# Mutating a minibinder against a PRD domain-containing protein

Target, a PRD domain-containing protein (possibly one domain of it): MRRTVMDDQLALRIQLFREGGQVKPEVADFVAAELAALEAEGHLVTEATAAMLTSHLMMAVGRLLNGEPIEQFLTDDQVAAELADHPEAVVRARAVAARAERELGAALPESEINFLGMHLAVLARHSPPAATS

Starting binder, 84 residues: MGKFLKIFEAFYEVWQKLVKLREESGDDSPLLVFDFYFRYDKDGGAELRLFVITKDGVKTYSAKNIEDYPELMEKMLEYVLEDQ

A model of the two together, with the target as the first chain:
């Protein structure tokens, strides 16, 4: 569903990646939908808060679909240990990965899910979802 | 908070400053384009590449070790602010 609330600079970032041949259109559309879902949950999703998350997700999915996944980063064990303190970010990262597999056939490796989790943990810290219990 | 989350926090803070600087400078902004990406090598490592395009040219920053990312971002920010 198209939303009118996407930040103009963030939308431009996605368009530049698409038009520059960095990612396929279906990947760009997928990432835009994931950002909209984060915004629907109440996160502030702008170039300032989510540019690096956006670029990371586009490139990770793009690499995988091009047959060039990064299966392991040198820092994976340390990243995984830190994510243990941020279970909500991990849950969200795995949900994004499940949708990427369902919608694009992109089975993201654990290392990419972990880095996505780091980006999501930072987003949640500085732009927590609106609402109280 | 762990070491890597502190590094990602530093990215967030620098990025917010860069976006604000670009917004405040408008058409006369010395910061024309900024972006980043991970570039991996054949050993499975990832290198962070940052670049900024200004009226004076292109400045590229890179680091293979995630521990170096905060200093990299600070150097980039100092460069951009110096041109103001």
């Amino acid at each position: 569903m198209r939303r009118t609330v996407m930040d103009d600079q963030l939308a431009l970032r996605i368009q530049l990646f698409r038009e520059g041949g960095q990612v396929k259109p279906e990947v760009a559309d997928f990432v835009a939908a994931e950002l909209a879902a984060l915004e629907a949950e109440g996160h502030l999703v702008t170039e300032a808060t989510a540019a690096m998350l956006t670029s990371h997700l586009m490139m990770a999915v793009g690499r995988l679909l091009n047959g060039e996944p990064i299966e392991q980063f040198l820092t994976d064990d340390q990243v995984a240990a830190e994510l243990a303190d941020h279970p909500e970010a991990v849950v969200r990262a795995r949900a994004v990965a499940a949708r990427a597999e369902r919608e694009l056939g992109a089975a993201l490796p654990e290392s990419e899910i972990n880095f996505l989790g780091m980006h999501l943990a930072v987003l949640a810290r500085h732009s927590p979802p609106a609402a109280t219990s | 908070m762990g070491k890597f989350l502190k590094i990602f926090e530093a990215f967030y803070e620098v990025w917010q400053k860069l976006v604000k600087l670009r917004e405040e400078s408008g058409d006369d902004s010395p910061l024309l384009v900024f972006d980043f990406y991970f570039r991996y090598d054949k050993d499975g490592g990832a290198e962070l590449r940052l670049f900024v395009i200004t009226k004076d040219g292109v400045k590229t920053y890179s680091a293979k070790n995630i521990e170096d990312y905060p200093e990299l971002m600070e150097k980039m920010l100092e460069y951009v602010l110096e041109d103001q």

The site was largely helical. The binder's first helix ran from target Q78 and E82, across a mostly hydrophobic patch around F115, M118 and V122, to A48 and M52. The binder's first strand also reached that surface.

All structures here were computed, and each mutation's effect was inferred from modelling rather than measured. Each variant was compared with the parent sequence, meaning the best design at that point.

## F36L

Binder F36, in the first strand, rested against target M52. With leucine there, the binder was predicted to hold the target about as well as the parent sequence, which was kept. L36 only grazed target H56, while binder F38 gained target F73. The ring at 36 seemed dispensable in this setting.

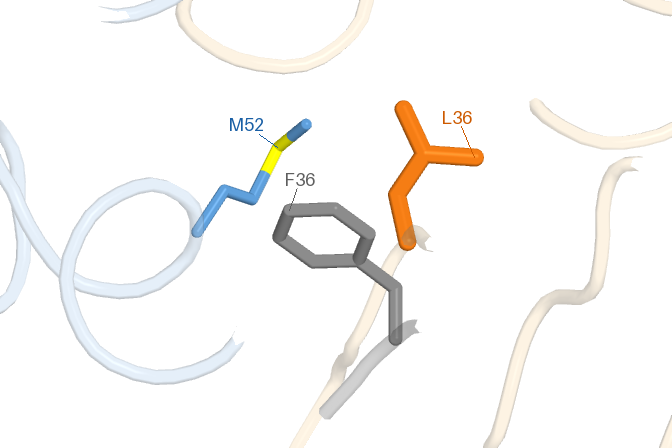
F36L near target M52, with the old binder overlaid on the new pose, the old side chain gray, the new one orange and target residues blue. Each close-up shows one of several predicted models, with close polar atoms joined by dashes; a bond that most other predictions lack is treated as absent in the text.

## W15Y

Binder W15, in the first helix, covered target E47, A48, A51 and M52. The predicted effect of tyrosine was neutral, and it was not adopted. Y15 gave up A48 and M52 but hydrogen-bonded to target R13 and E47, so polar contacts may have compensated for the smaller ring.

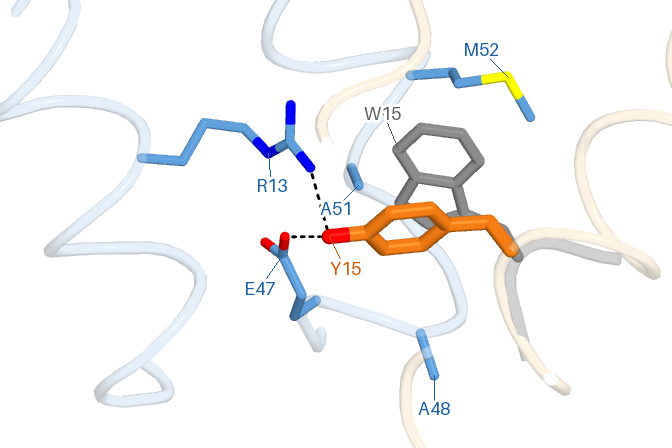
W15Y with target R13, E47, A48, A51 and M52.

## F34I and D35G

In the first strand, binder F34 brushed target R13, and D35 brushed target S55. Judged against the parent sequence, the pair made no real change to predicted binding and was set aside. I34 met target M52 and made a backbone hydrogen bond to R13, while G35 had only faint contacts. A gain and a loss could have cancelled, but neither mutation was tested alone.

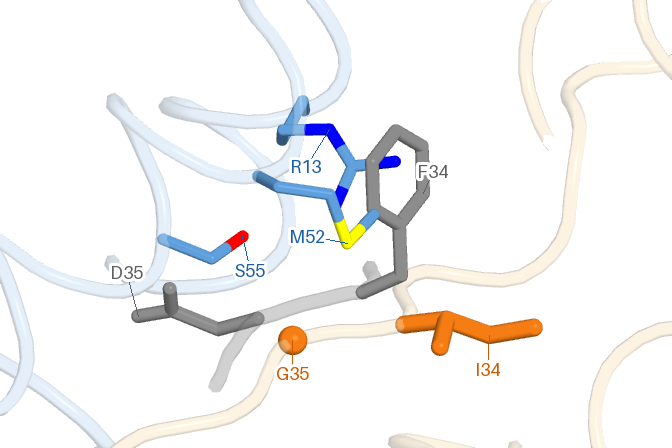
F34I and D35G near target R13, M52 and S55, with the old binder overlaid on the new pose.

## D35E and Y40R

Binder D35 lay lightly against target S55, and Y40, further along the strand, had no stable partner. With both mutated, binding was expected to be comparable, so the parent sequence stood. The longer E35 reached target M59 and formed a salt bridge with R63, and R40 lay against target L74. Exposed salt bridges often contribute little because water competes for both charges, which may have applied here.

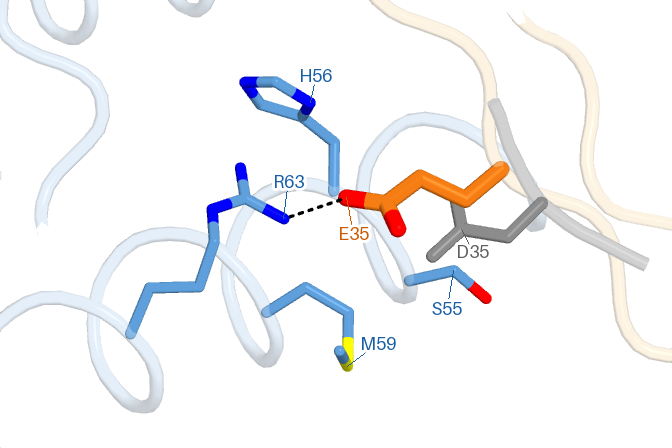
D35E near target S55, H56, M59 and R63, with the old binder overlaid on the new pose.

## L5P

Binder L5, early in the first helix, nestled against target H86 and M118, and its backbone hydrogen-bonded to target E82. With proline in place, predicted binding fell sharply, and the variant was dropped. The model gave no reliable bound arrangement to inspect. Proline lacks a backbone NH, so it plausibly removed the bond to E82 and disturbed the helix as well.

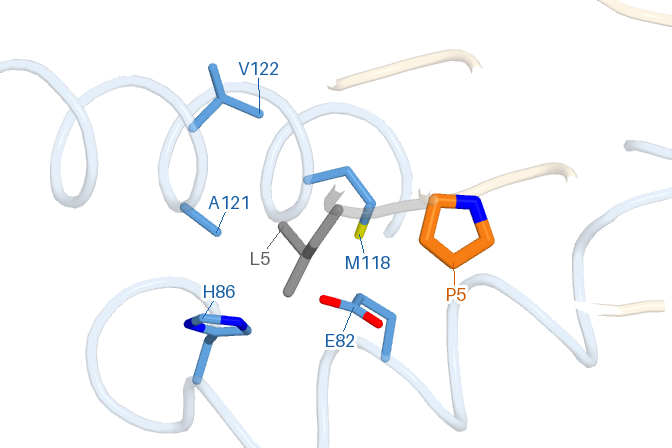
L5P with target E82, H86, M118, A121 and V122.

## G2H and D28E

Binder G2, just before the first helix, skimmed target E82, while loop residue D28 made no lasting contact. Adding both mutations was predicted to tighten binding, and this variant became the parent sequence. H2 lay against target E82 and D85 and hydrogen-bonded to D85, whereas E28 stayed off the target. Binder F4 traded target T75 for L74, F38 also reached L74, and Y40 reached F73. A hydrogen-bond donor beside two acids was the likelier contributor, though the pair was never separated.

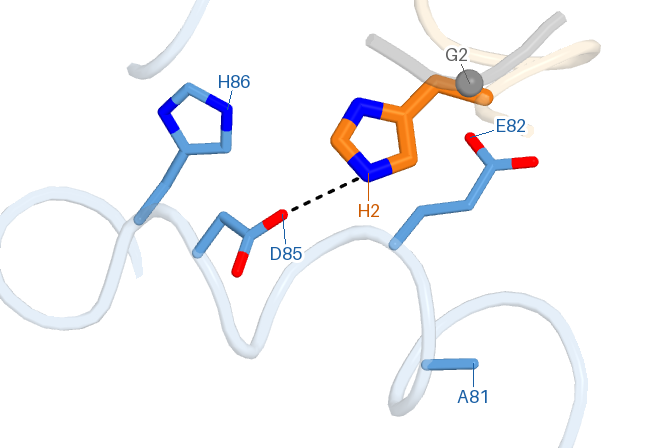
G2H with target A81, E82, D85 and H86.

## F4Y

Binder F4, near the start of the helix, touched target F73, L74, Q78 and E82, with a backbone hydrogen bond to E82. The tyrosine variant was predicted to bind more tightly and was carried forward. Y4 kept the backbone bond and exchanged F73 for target V79 and M118. Tyrosine probably suited this partly polar spot by preserving ring packing while adding a hydroxyl.

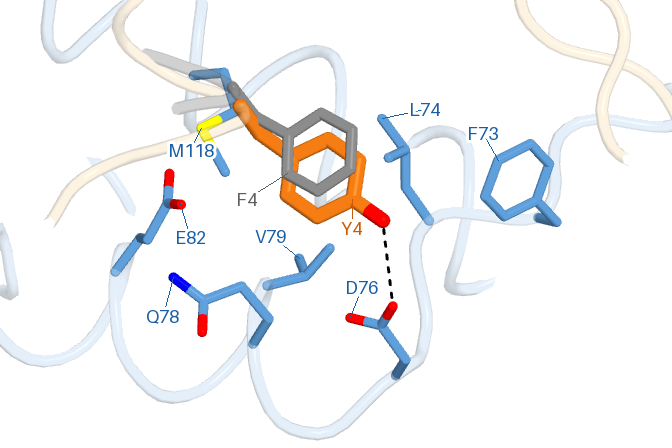
F4Y with target F73, L74, D76, Q78, V79, E82 and M118.

## Y4K

Binder Y4 now sat among target L74, Q78, V79, E82 and M118. The computed effect of lysine was strongly unfavorable, so tyrosine stayed. No trustworthy pose emerged. Although target acids were nearby, a flexible, charged chain presumably could not replace a ring against the hydrophobic residues.

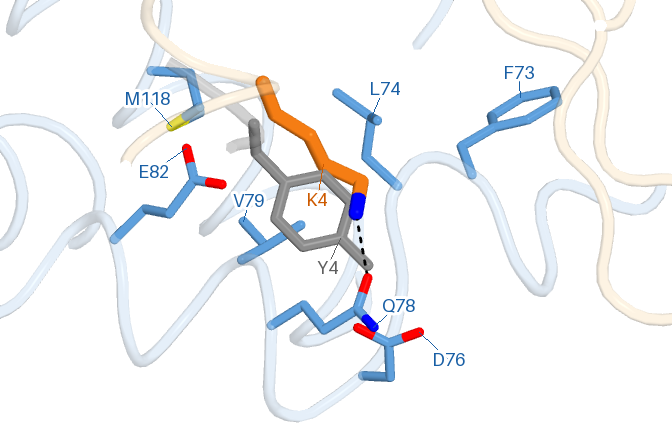
Y4K with target F73, L74, D76, Q78, V79, E82 and M118.

## L31Q and F38L

Binder loop residue L31 leaned on target R13, L16 and F17. Strand residue F38 contacted target F73, L74 and F115, and its backbone hydrogen-bonded to Q72. Against the parent sequence, the pair diminished predicted binding and was discarded. Q31 only grazed L16, and L38 retained just F115. Binder E9 also lost packing with target R125, as did D35 with M59. Both mutated positions shed hydrophobic contact, so either could have been responsible.

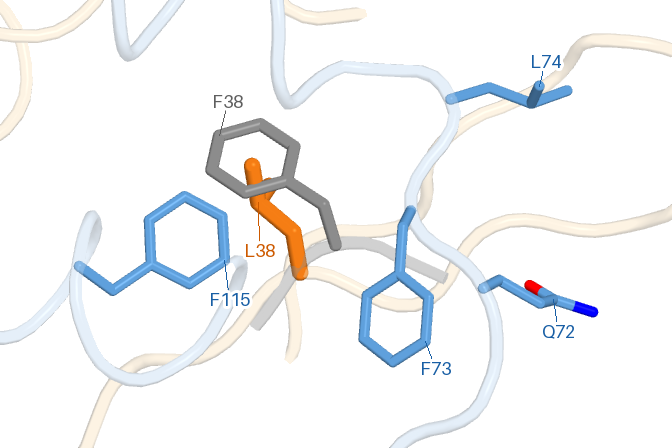
F38L with target Q72, F73, L74 and F115.

## L32I

Binder loop residue L32 engaged the target through a backbone hydrogen bond to R13. With isoleucine, modelled binding was better, making this the new parent sequence. I32 kept the same bond, and distant binder Y4 gained target D76. The local contacts did not explain the result, although a β-branched side chain might have steadied the backbone leading into the strand.

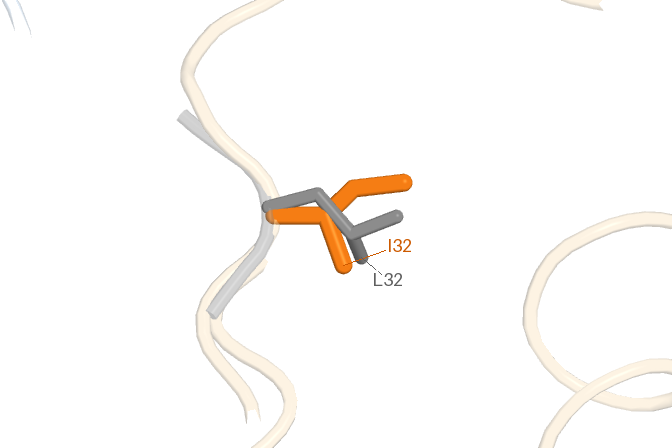
L32I, with no target residue close enough to be drawn.

## F8Y

Binder F8, in the first helix, pressed against target F115, M118 and H119. With tyrosine in place, predicted binding stayed level, and phenylalanine was retained. Y8 kept all three partners. Binder F38 and Y40 gained backbone hydrogen bonds to target L74 and Q72, respectively, while some packing elsewhere disappeared, including that of W15 on target M52. The patch apparently accepted a hydroxyl without rewarding it.

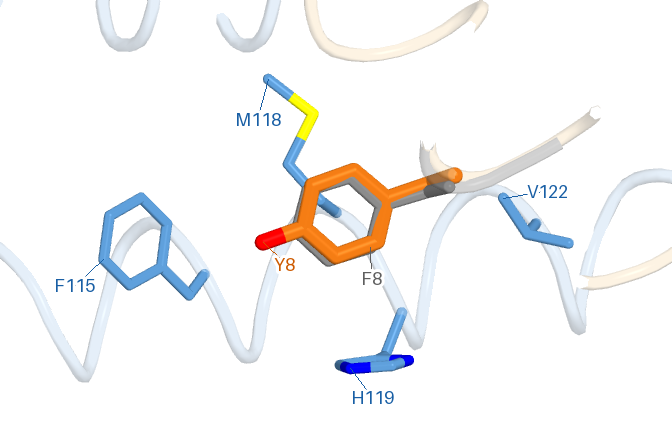
F8Y with target F115, M118, H119 and V122.

## Y12F and E13D

In the first helix, binder Y12 contacted target T49, V122 and H126, while E13 had no consistent partner. Together the mutations were expected to strengthen binding, and both entered the parent sequence. F12 kept the same neighbors, D13 remained off the target, and binder Q16 gained packing against target A48. Removing a hydroxyl may have eased burial of the ring, but a contribution from D13 could not be excluded.

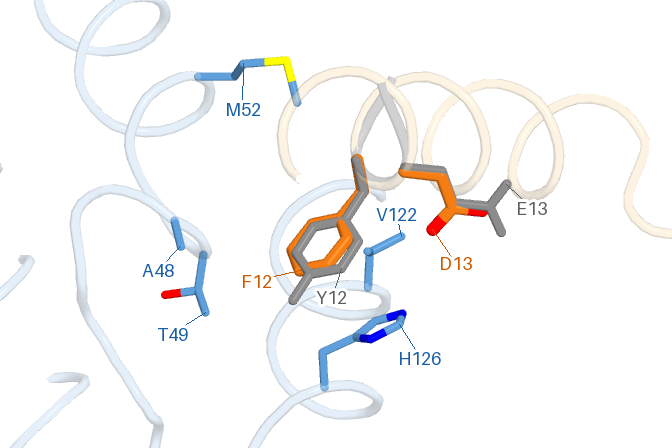
Y12F and E13D with target A48, T49, M52, V122 and H126.

## D35H

By now, binder D35 lay against target H56 and M59 and hydrogen-bonded to H56. The histidine variant was predicted to bind more loosely and was not kept. H35 retained only M59, and binder A46 lost target F73, outcomes that new contacts from F36 and Y37 did not appear to offset. Losing the H56 bond may have mattered in this parent sequence. Glycine and glutamate had been tolerated earlier, but in paired mutations made before that bond appeared.

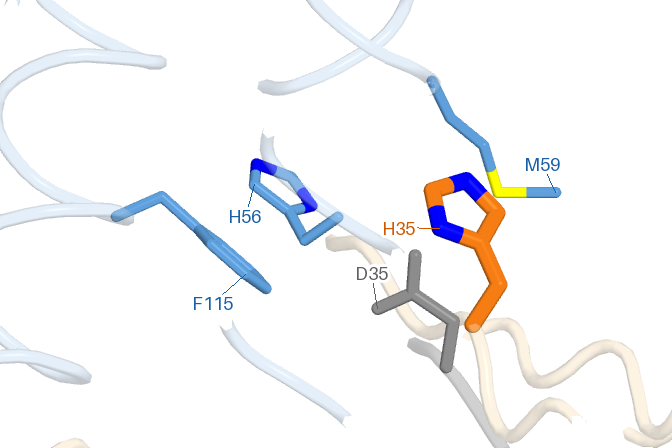
D35H with target H56, M59 and F115.

## F8V

Binder F8 still rested on target F115, M118 and H119. Valine proved strongly unfavorable in the prediction and was rejected. V8 touched M118 and V122 but no longer reached F115 or H119, and binder F38 lost its backbone hydrogen bonds to target Q72 and F73. Since tyrosine had been tolerated, the position seemed to need a large ring rather than hydrophobicity alone.

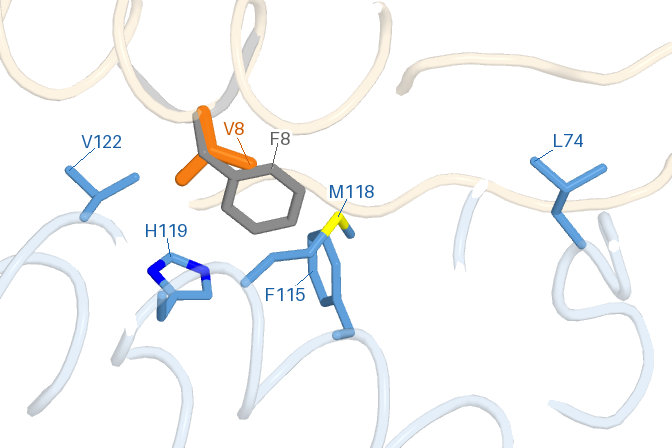
F8V with target L74, F115, M118, H119 and V122.

## L31W and V33G

Binder L31 contacted target R13, L16 and F17, and V33, in the first strand, shared F17. Compared with the parent sequence, the pair greatly reduced predicted binding, so neither was kept. W31 merely brushed L16, G33 had no stable contact, and binder D35 lost packing with target H56. Tryptophan may have fitted poorly, and glycine may have loosened the strand as well as removing a side chain. Their effects could not be separated.

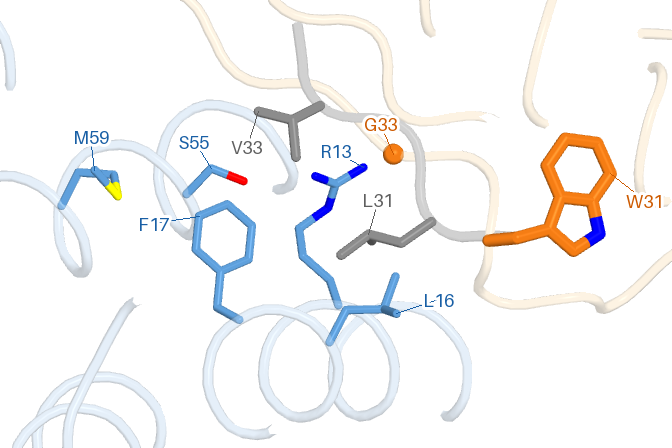
L31W and V33G with target R13, L16, F17, S55 and M59.

## W15H

Binder W15 spanned target E47, A48, A51 and M52 and hydrogen-bonded to the E47 backbone. With histidine, binding was expected to be poorer, and tryptophan remained. H15 kept the hydrogen bond but lost M52, and binder L31 slipped off target F17. Tyrosine had also lost M52 without a predicted penalty, so the likelier problem was a small ring that lacked tyrosine's compensating bond to R13.

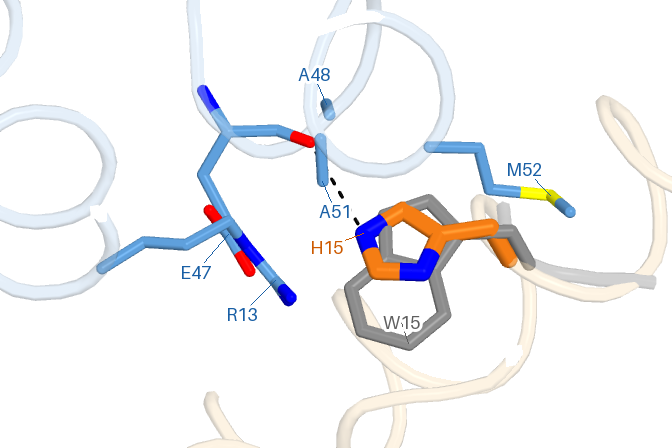
W15H with target R13, E47, A48, A51 and M52.

## The final design

The best design came from the Y12F and E13D variant and also carried G2H, D28E, F4Y and L32I. It was predicted to bind far better than the start, with a confidently modelled interface.

Final sequence: MHKYLKIFEAFFDVWQKLVKLREESGDESPLIVFDFYFRYDKDGGAELRLFVITKDGVKTYSAKNIEDYPELMEKMLEYVLEDQ

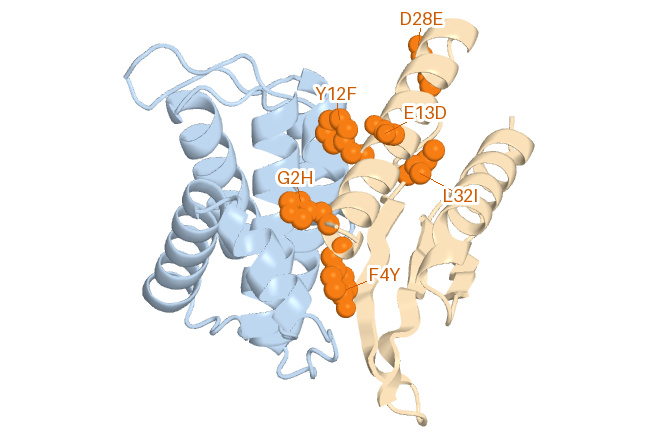
The whole final complex, with the target pale blue, the binder pale orange and side chains that differ from the start as orange spheres.

## What this target wants from a binder

The predictions favored a helix lined with aromatic rings. Binder position 4 did best with tyrosine, which packed against target L74 and V79 and, in the final model, hydrogen-bonded to D76. Position 8 took phenylalanine or tyrosine over target F115, M118 and H119, and position 15 took tryptophan or tyrosine near target E47 and A51. Phenylalanine at 12, against target V122, and histidine at 2, beside target D85, were each favored as part of a pair.

The modelled interface also relied on backbone hydrogen bonds from binder positions 3 to 5 to target E82. In the loop and strand, the predictions favored isoleucine at 32 and aspartate over histidine at 35, facing target H56. Paired mutations further supported keeping binder L31 and V33 against target F17, and F38 against target F73, L74 and F115.

The clearest things to avoid, by these predictions, were proline at 5, lysine at 4, valine at 8, and tryptophan at 31 combined with glycine at 33. Histidine at 15 carried a smaller penalty.